Client: Which surface of the YlxP-like protein, a bacterial protein, does this antibody cover? The sequences are below, numbered sequentially along each chain.
Target: MVIGSIVLDLYIPHATSLKEKRMIVRSLKEKLKSKFNVSVSEVGNQDLWQSANIAVVFVSPEKRQTEKIMQSIINFVETNFPDIYINIYKELI
Starting antibody, VH and VL: VH: EVQLQQSGPELVKPGASVKISCKASGYTFTSYSMNWVKQSHGKNLEWIGLIAPYFGNTRYNQKFKGKATLTVDKSSRTAYMELLSLTSEDSAVYYCARLDLPPFRMDVWGAGTTVTVSS VL: DIQMTQTTSSLSASLGDRVTISCRASQDVGKFLHWYQQKPDGTVNLLIFYASELQSGVPSRFSGSGSGTDYSLTISNLEQEDIATYFCQQNLDVPFTFGGGTKLEIK

Here is the predicted structure of the unmutated complex.
Amino acid sequence: MVIGSIVLDLYIPHATSLKEKRMIVRSLKEKLKSKFNVSVSEVGNQDLWQSANIAVVFVSPEKRQTEKIMQSIINFVETNFPDIYINIYKELI
Amino acid sequence: EVQLQQSGPELVKPGASVKISCKASGYTFTSYSMNWVKQSHGKNLEWIGLIAPYFGNTRYNQKFKGKATLTVDKSSRTAYMELLSLTSEDSAVYYCARLDLPPFRMDVWGAGTTVTVSS
Amino acid sequence: DIQMTQTTSSLSASLGDRVTISCRASQDVGKFLHWYQQKPDGTVNLLIFYASELQSGVPSRFSGSGSGTDYSLTISNLEQEDIATYFCQQNLDVPFTFGGGTKLEIK
Repeated sequence: MVIGSIVLDLYIPHATSLKEKRMIVRSLKEKLKSKFNVSVSEVGNQDLWQSANIAVVFVSPEKRQTEKIMQSIINFVETNFPDIYINIYKELI
Repeated sequence: EVQLQQSGPELVKPGASVKISCKASGYTFTSYSMNWVKQSHGKNLEWIGLIAPYFGNTRYNQKFKGKATLTVDKSSRTAYMELLSLTSEDSAVYYCARLDLPPFRMDVWGAGTTVTVSS
Repeated sequence: DIQMTQTTSSLSASLGDRVTISCRASQDVGKFLHWYQQKPDGTVNLLIFYASELQSGVPSRFSGSGSGTDYSLTISNLEQEDIATYFCQQNLDVPFTFGGGTKLEIK
């Protein structure tokens, strides 16, 4: 059993309010849950307008498959959110 | 009032290029992506691609890579699409549409630009 | 790519009728399904977003439903101004894709 863990460190320069940031973050979380079998939560910077930390976690039977799913998640986020700057931190547990 | 004003109709010869424009007003131009959609007479709508003006990043439908090039001029709040090596299959109406932030819908569309490639 | 299918390309109905237009996705698109109206003059308007949410300024006789791969647009109490072509669209994943459209005509 391998746990895939991704933290997305987001910069959202076009968000002009906390409400707008939260709506953008919700949409990201909902798209991830619709596309992948993952658990997703905002884990940091909840009170910042232009910043968010999003954790994405899933389980997989083996390391190679886990790495492929992690790369697919990363590619999906980068492809579908071109107006958000994303730093990515990933770990296998 | 959010408005997208597209350039006028184009009549062009096969093999030529055309560049059509979409001028935005009534909102913060750099906060929303601009999308381009093709409609052939009697056919479905096809998403060509988008440009996110804040960073200038583009995403293309693979079908239109090499055919369409998307750019923006932030100072004039204008998006452009250039179509290359035109054939009769490129004769269509081309729409620009703003992709709203949440919920990421195409909430405002231009009136369309008709491109006619003469035989 | 996610394929969107509207099997009914043309539909005739009478004023006051209730009309249902169907849309099927090739995979689960969740709530990322939207409906557009294209008037005969080419004007395109957003009607429904997130499968069932009514866009501001759109009459309440329009409603959307569905989830997963099967979605519907319903127009109750059909009016003359509803003559248009109706398109579903997914934006879960790039490339964004549209259904083939359903042209609505009044008898």

Consultant: It covers two helices and a neighbouring loop. VL sits over a charged helix stretch, the target's Glu30, Lys31, Ser34 and Lys35, and reaches Phe76, Thr79 and Asn80 on the other helix. VH covers the greasier side: Met23 and Ile24, then Phe81, Pro82 and Asp83 in the loop, with Pro13 nearby. Nobody has measured any of this; the structures and the binding outcomes alike are computed predictions.

Client: Start with a candidate on VL, Y50F in CDR-L2 plus L92H in CDR-L3. In the parent, VL Tyr50 only grazes the target's Ser27 and Glu30, while VL Leu92 packs against Lys31. If this variant were made, would it lose grip on the target?

Consultant: Yes, its predicted grip would loosen, by a wide margin, so the parent stays. The model settles on no reliable placement for either new side chain. Histidine is more polar than leucine, which may suit that spot less, but the pair can't be separated.

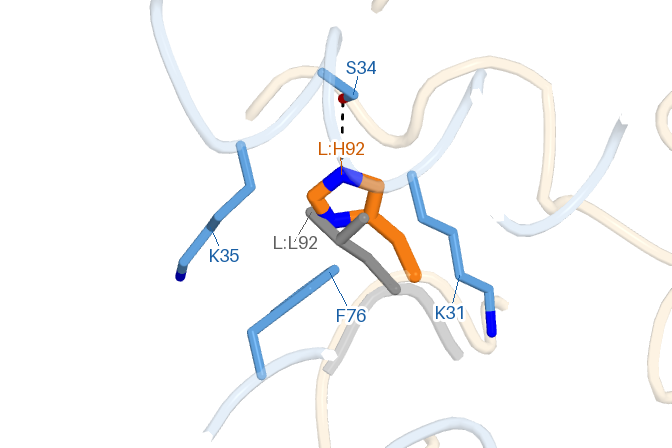
VL L92H beside the target's Lys31, Ser34, Lys35 and Phe76, with the old side chain gray, the new one orange and target residues blue. Dashes in these pictures mark polar contacts in a single prediction; some don't hold up in repeat predictions, and the text doesn't count them.

Client: Next, VH S31V in CDR-H1 with VL V94G in CDR-L3. VH Ser31 lightly touches the target's His14. VL Val94 packs on Thr79, and its backbone hydrogen-bonds to Asn80. Does the pair reduce the binder's affinity for the target?

Consultant: Yes, the prediction is a large reduction, and the parent is unchanged. VH Val31 still only brushes His14. VL Gly94 keeps the backbone bond to Asn80 but loses the packing on Thr79, plausibly because glycine has no side chain to offer. The share of each substitution is unknown.

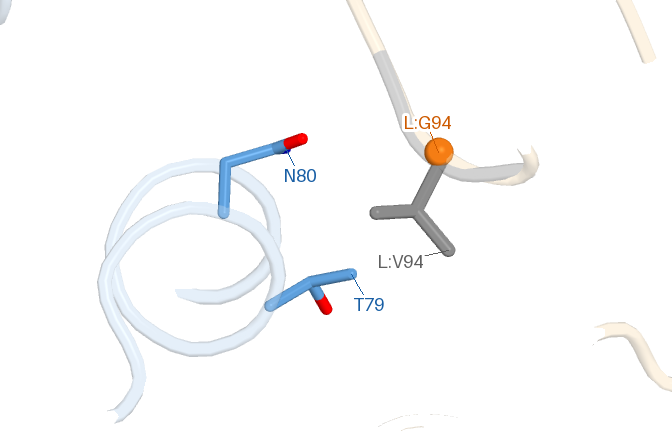
VL V94G beside the target's Thr79 and Asn80.

Client: Keep VH S31V, but pair it with VL F32L in CDR-L1. VL Phe32 lies on the target's Glu30, Lys31 and Ser34. Does that make the binder–target association less stable?

Consultant: Yes, the association is predicted to become much less stable, so the parent stands. Neither new residue has a dependable modelled position. Leucine is greasy but not aromatic, and losing the ring may matter here, although VH S31V could be contributing.

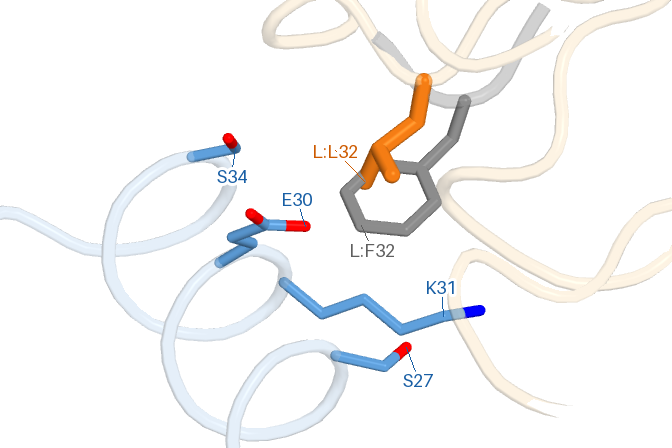
VL F32L beside the target's Ser27, Glu30, Lys31 and Ser34.

Client: What about VL Y50I with VL N91Y? VL Tyr50 has that light touch on Ser27 and Glu30; VL Asn91, in CDR-L3, uses its backbone to hydrogen-bond to the target's Lys31. Would this variant lose its grip?

Consultant: Yes, a much looser grip is expected, and the parent remains. Again the model can't place the new residues with confidence. Tyrosine is far bulkier than asparagine and may not fit at VL 91, but isoleucine at VL 50 came along too.

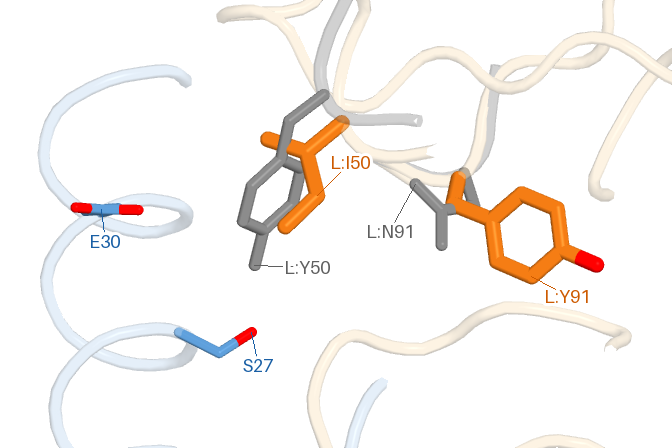
VL N91Y and Y50I beside the target's Ser27 and Glu30.

Client: Now two neighbours in CDR-L3, VL D93Y and V94T. VL Asp93 forms a salt bridge with the target's Lys35, packs on Phe76 and hydrogen-bonds to Asn80. VL Val94 covers Thr79 and bonds to Asn80 through its backbone. Is affinity reduced?

Consultant: Yes, sharply, by prediction; the parent holds. No trustworthy placement emerges for the variant. Tyrosine carries no negative charge, so it can't form the salt bridge with Lys35, a likely part of the loss. What threonine adds or costs isn't isolated.

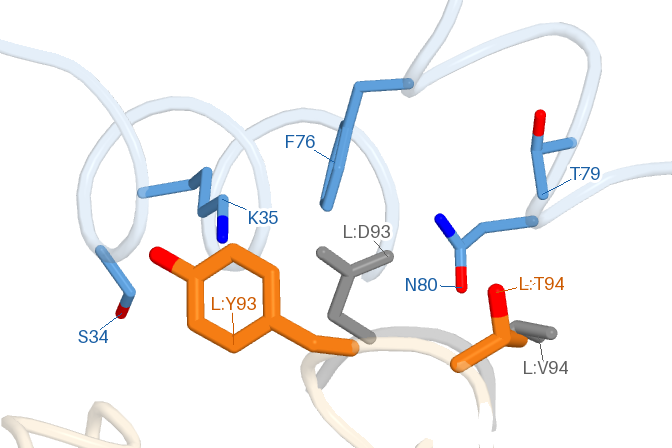
VL D93Y and V94T, laid onto the earlier design's pose, beside the target's Ser34, Lys35, Phe76, Thr79 and Asn80.

Client: Over to VH: R59S in CDR-H2 and P102G in CDR-H3. VH Arg59 hydrogen-bonds to the backbone of the target's Glu78 and Thr79 and packs on Thr79 and Pro82. VH Pro102 rests on Met23 and Ile24. Is the association less stable?

Consultant: No, it is predicted to become more stable, and both substitutions carry forward into a new parent. VH Ser59 keeps one bond, to the backbone of Thr79, and the backbone of VH Gly102 now bonds to Ser27. VH Leu50 and Asn57 gain packing on Pro82, and VH Leu101 on Asp83. There are losses too, including the salt bridge between VL Lys31 and the target's Glu30. The smaller side chains may let the loops sit closer, but the two changes can't be credited separately.

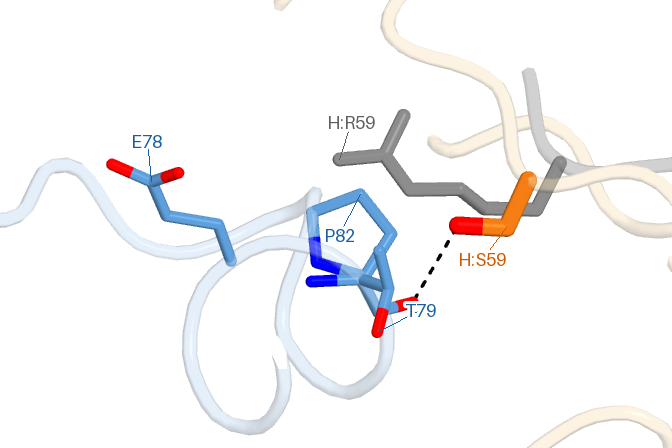
VH R59S beside the target's Glu78, Thr79 and Pro82.

Client: On that parent, try VL F32P with VL Y50R. VL Phe32 now packs on the target's Glu30 and Lys31, and VL Tyr50 just touches Ser27. Would the variant lose grip?

Consultant: Yes, heavily, according to the prediction, so the parent is kept. Neither new residue gets a reliable position. Proline is smaller than phenylalanine and has no aromatic ring, which probably hurts at VL 32; the effect of arginine at VL 50 remains unclear.

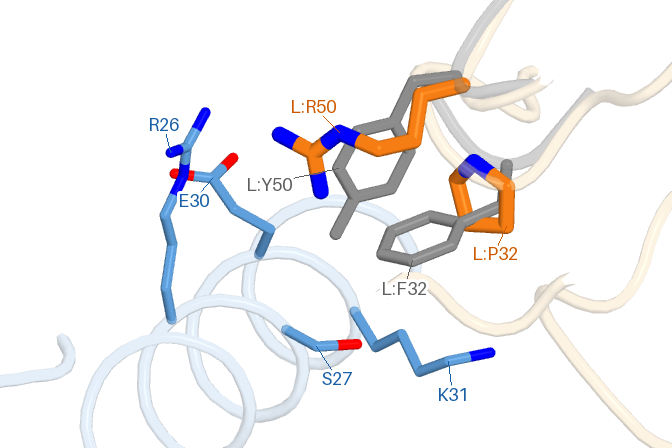
VL F32P and Y50R, laid onto the earlier design's pose, beside the target's Arg26, Ser27, Glu30 and Lys31.

Client: A single substitution, VL V94L. VL Val94 packs on the target's Asn80 and bonds to it through its backbone. Does leucine reduce affinity?

Consultant: Yes, a reduction is predicted, and the parent stays. Yet VL Leu94 keeps the backbone bond and packs on both Thr79 and Asn80, so the contacts don't explain the result. Leucine may simply be slightly too large for the space.

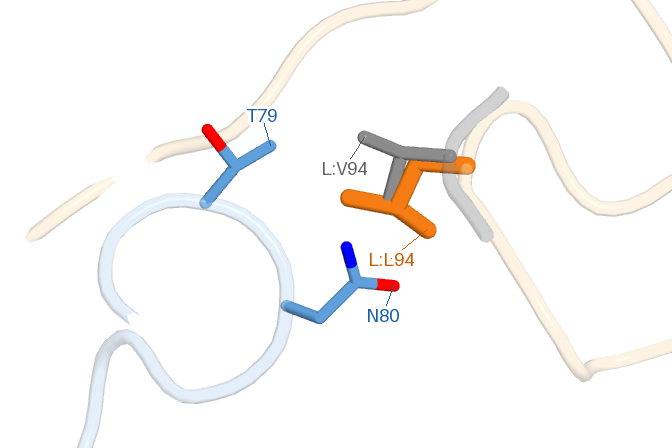
VL V94L beside the target's Thr79 and Asn80.

Client: Then VL G30L, in CDR-L1, where the glycine hardly meets the target's Ser34. Does it make the association less stable?

Consultant: Yes, less stable by prediction; the parent is unchanged. VL Leu30 does pack on Ser34, and VL Tyr50 gains a hydrogen bond to Glu30. More contact here comes with a poorer result, and the contacts don't say why.

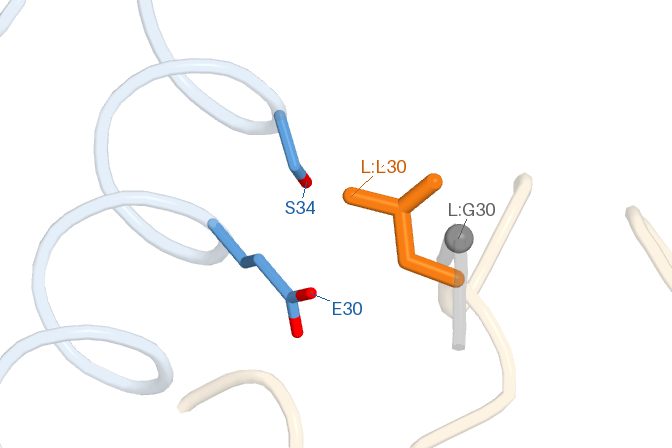
VL G30L beside the target's Glu30 and Ser34.

Client: Consider VH S33M in CDR-H1 with VL D93E. VH Ser33 has no steady contact with the target. VL Asp93 has its salt bridge to Lys35, packing on Phe76 and hydrogen bond to Asn80. Would this candidate lose grip?

Consultant: Yes, the modelled grip would loosen, so the parent remains. VL Glu93 keeps the charge, the salt bridge and the packing on Phe76, but loses the bond to Asn80. VH Met33 newly packs on Pro82 and Asp83. Glutamate's longer side chain may suit the site less well than aspartate's, though VH S33M may share the blame.

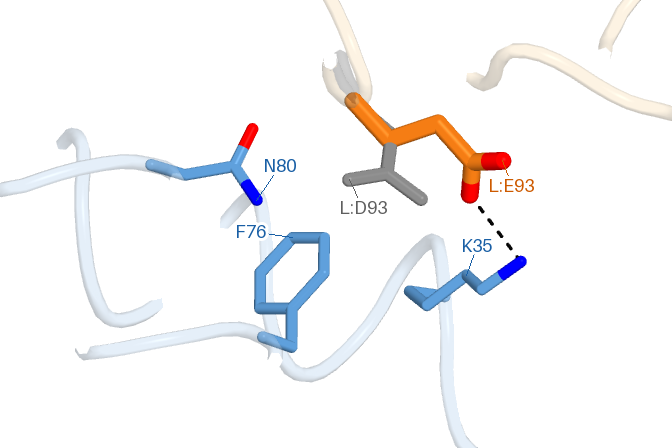
VL D93E beside the target's Lys35, Phe76 and Asn80.

Client: In CDR-H3, VH P103Y alone. VH Pro103 only skims the target's Met23. Does tyrosine there reduce affinity?

Consultant: No, it is predicted to raise it, and VH Tyr103 joins the parent. It packs properly on Met23, and VH Phe104 gains packing on Asn80, while VH Phe55 gives up Ile84. A large aromatic side chain probably covers greasy Met23 better than proline does.

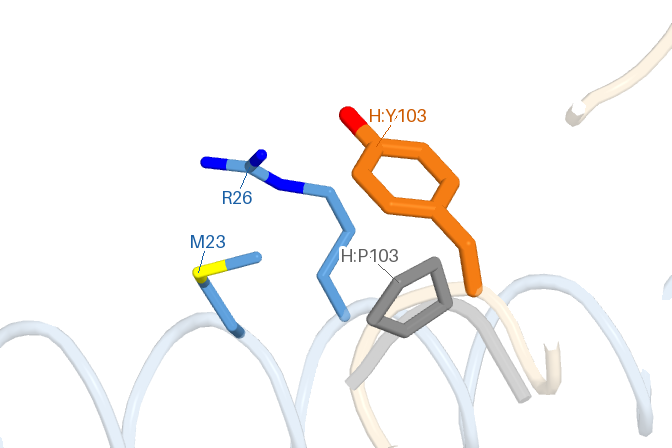
VH P103Y beside the target's Met23 and Arg26.

Client: Return to VL G30L, now combined with VL F32Q. VL Gly30 barely reaches Ser34; VL Phe32 packs on the target's Glu30 and Lys31. Is the association less stable?

Consultant: Yes, it is predicted to be less stable, and the parent stands. VL Leu30 packs on Ser34 as before, but VL Gln32 only grazes Glu30 and Lys31. Glutamine has no ring to lay against them, a likely cost on top of VL G30L, which was unfavorable by itself.

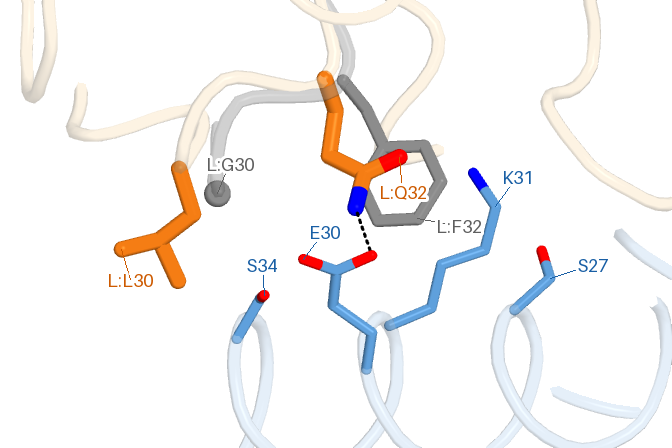
VL F32Q and G30L beside the target's Ser27, Glu30, Lys31 and Ser34.

Client: Next, VH L101K in CDR-H3 with VL V94Y. VH Leu101 packs on the target's Ile24 and bonds to Ser27 through its backbone. VL Val94 has its packing and backbone bond at Asn80. Would the grip suffer?

Consultant: Yes, badly, by prediction; the parent is kept. VH Lys101 touches His14 and Ile24 but drops the bond to Ser27. VL Tyr94 packs on Thr79 and Asn80 without the backbone bond. A charged lysine is probably a poor partner for greasy Ile24, but the two substitutions aren't separated.

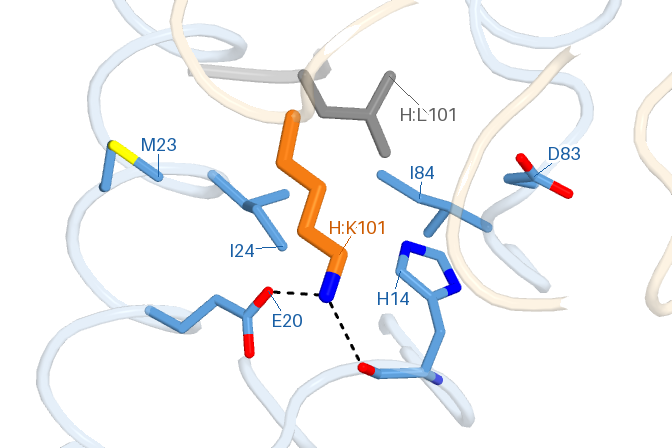
VH L101K beside the target's His14, Glu20, Met23, Ile24, Asp83 and Ile84.

Client: Now VH F55R in CDR-H2 and VL F32W. VH Phe55 packs on the target's Pro13, Asp83 and Tyr85; VL Phe32 on Glu30 and Lys31. Does the pair reduce affinity?

Consultant: No, the predicted affinity rises, and both enter the parent. VH Arg55 packs on Asp83 and Tyr85, bonds to the backbone of Ile84, and uses its own backbone to bond to Asp83. VL Trp32 packs on Ser27, Glu30 and Lys31 and hydrogen-bonds to Ser34. Arginine's positive charge should suit Asp83, and tryptophan offers a larger ring, but the gain belongs to the pair.

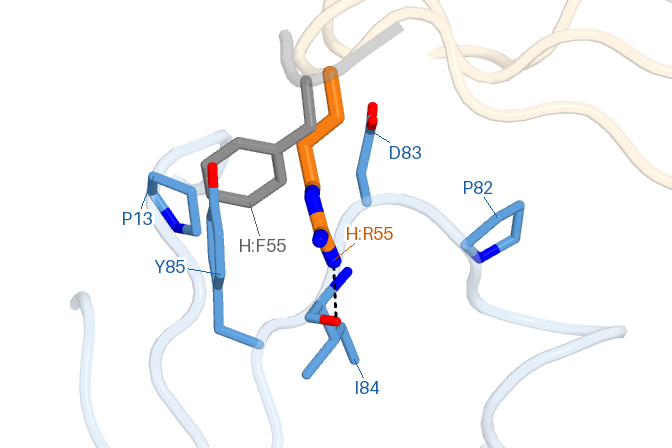
VH F55R beside the target's Pro13, Pro82, Asp83, Ile84 and Tyr85.

Client: Try VH Y54L with VH F104G. VH Tyr54, in CDR-H2, packs on the target's Pro13, His14 and Asp83 and has a backbone bond to Asp83. VH Phe104, in CDR-H3, packs on Lys31, Asn80 and Phe81. Is the association less stable?

Consultant: Yes, less stable by prediction, so the parent stays. VH Leu54 holds only Pro13, and VH Gly104 makes no steady contact. VH Ser31 also loses a hydrogen bond to Glu20. Removing two aromatic side chains likely uncovers the surface, with no way to tell which matters more.

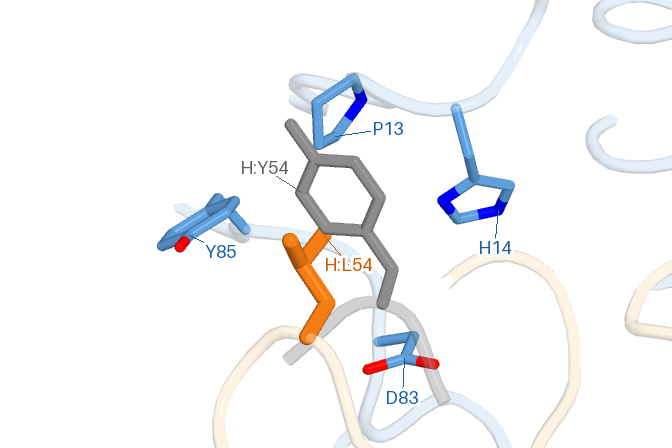
VH Y54L beside the target's Pro13, His14, Asp83 and Tyr85.

Client: And VL D93S alone, replacing the aspartate that holds Lys35, Phe76 and Asn80. Would it lose grip?

Consultant: Yes, a looser grip is predicted, and the parent is unchanged. VL Ser93 still packs on Lys35 and Phe76, but the salt bridge and the bond to Asn80 are gone. Serine is uncharged, which probably explains much of the loss.

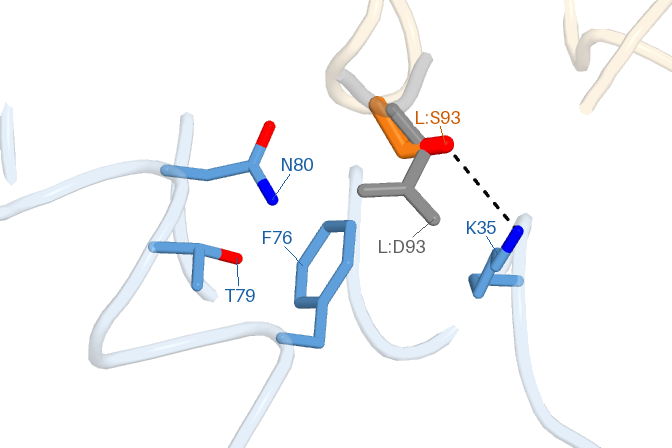
VL D93S beside the target's Lys35, Phe76, Thr79 and Asn80.

Client: What of VH F104Y, where the phenylalanine packs on the target's Lys31, Asn80 and Phe81? Does it reduce affinity?

Consultant: Yes, the prediction is a reduction, and the parent stays. VH Tyr104 keeps Lys31 and Phe81 and gains a bond to the backbone of Asn80, yet VH Tyr54 loses its packing on Asp83. The added polar hydroxyl may be unwelcome in a greasy contact, though the new bond makes that uncertain.

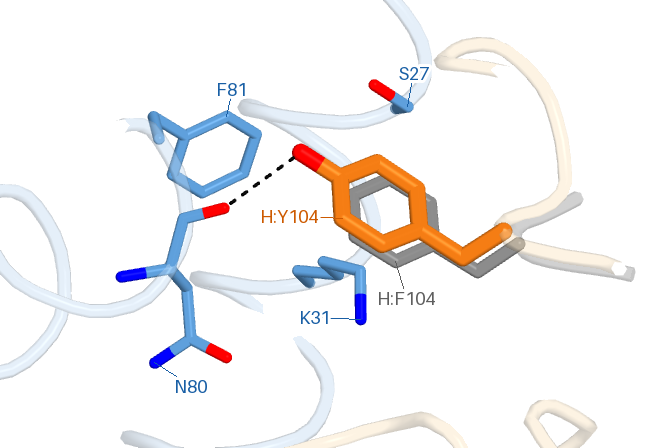
VH F104Y beside the target's Ser27, Lys31, Asn80 and Phe81.

Client: So which design is best overall, and what does it teach?

Consultant: The best is the parent carrying VH R59S, P102G, P103Y and F55R with VL F32W, predicted to bind far better than the start.
Best design, VH and VL: VH: EVQLQQSGPELVKPGASVKISCKASGYTFTSYSMNWVKQSHGKNLEWIGLIAPYRGNTSYNQKFKGKATLTVDKSSRTAYMELLSLTSEDSAVYYCARLDLGYFRMDVWGAGTTVTVSS VL: DIQMTQTTSSLSASLGDRVTISCRASQDVGKWLHWYQQKPDGTVNLLIFYASELQSGVPSRFSGSGSGTDYSLTISNLEQEDIATYFCQQNLDVPFTFGGGTKLEIK

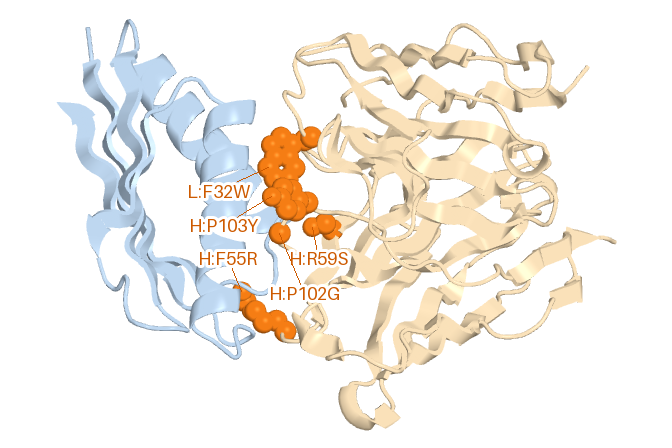
The whole final complex, target pale blue and binder pale orange, with the side chains that differ from the start as orange spheres.

Client: What does this target want from a binder, then?

Consultant: On VL, the predictions favor a short acidic side chain at position 93, facing Lys35 and Asn80. Serine is worse there by itself, and glutamate and tyrosine are worse in pairs. VL 32 favors a large aromatic against Glu30 and Lys31: tryptophan appears in a better pair, while leucine, proline and glutamine appear only in worse ones. VL 94 favors valine; leucine alone is worse, and glycine, threonine and tyrosine fare badly in company. Glycine is best kept at VL 30. Changes at VL 50, 91 and 92 also accompany large losses, but none is isolated.

On VH, tyrosine at 103 is the clearest gain, covering Met23. Phenylalanine at 104 is favored over tyrosine, and a greasy residue at 101 looks safer than lysine beside Ile24. Arginine at 55, near Asp83, and the small pair of serine at 59 and glycine at 102 come with gains, each as part of a pair. Tyrosine at 54 seems worth keeping for Pro13, His14 and Asp83, with the same doubt, as does serine at 31, which bonds to Glu20 in the final model.

What to avoid is losing the negative charge opposite Lys35, stripping rings from the aromatic positions, and adding bulk merely to gain contacts: VL G30L and V94L both touch more of the target and are still predicted to bind less well.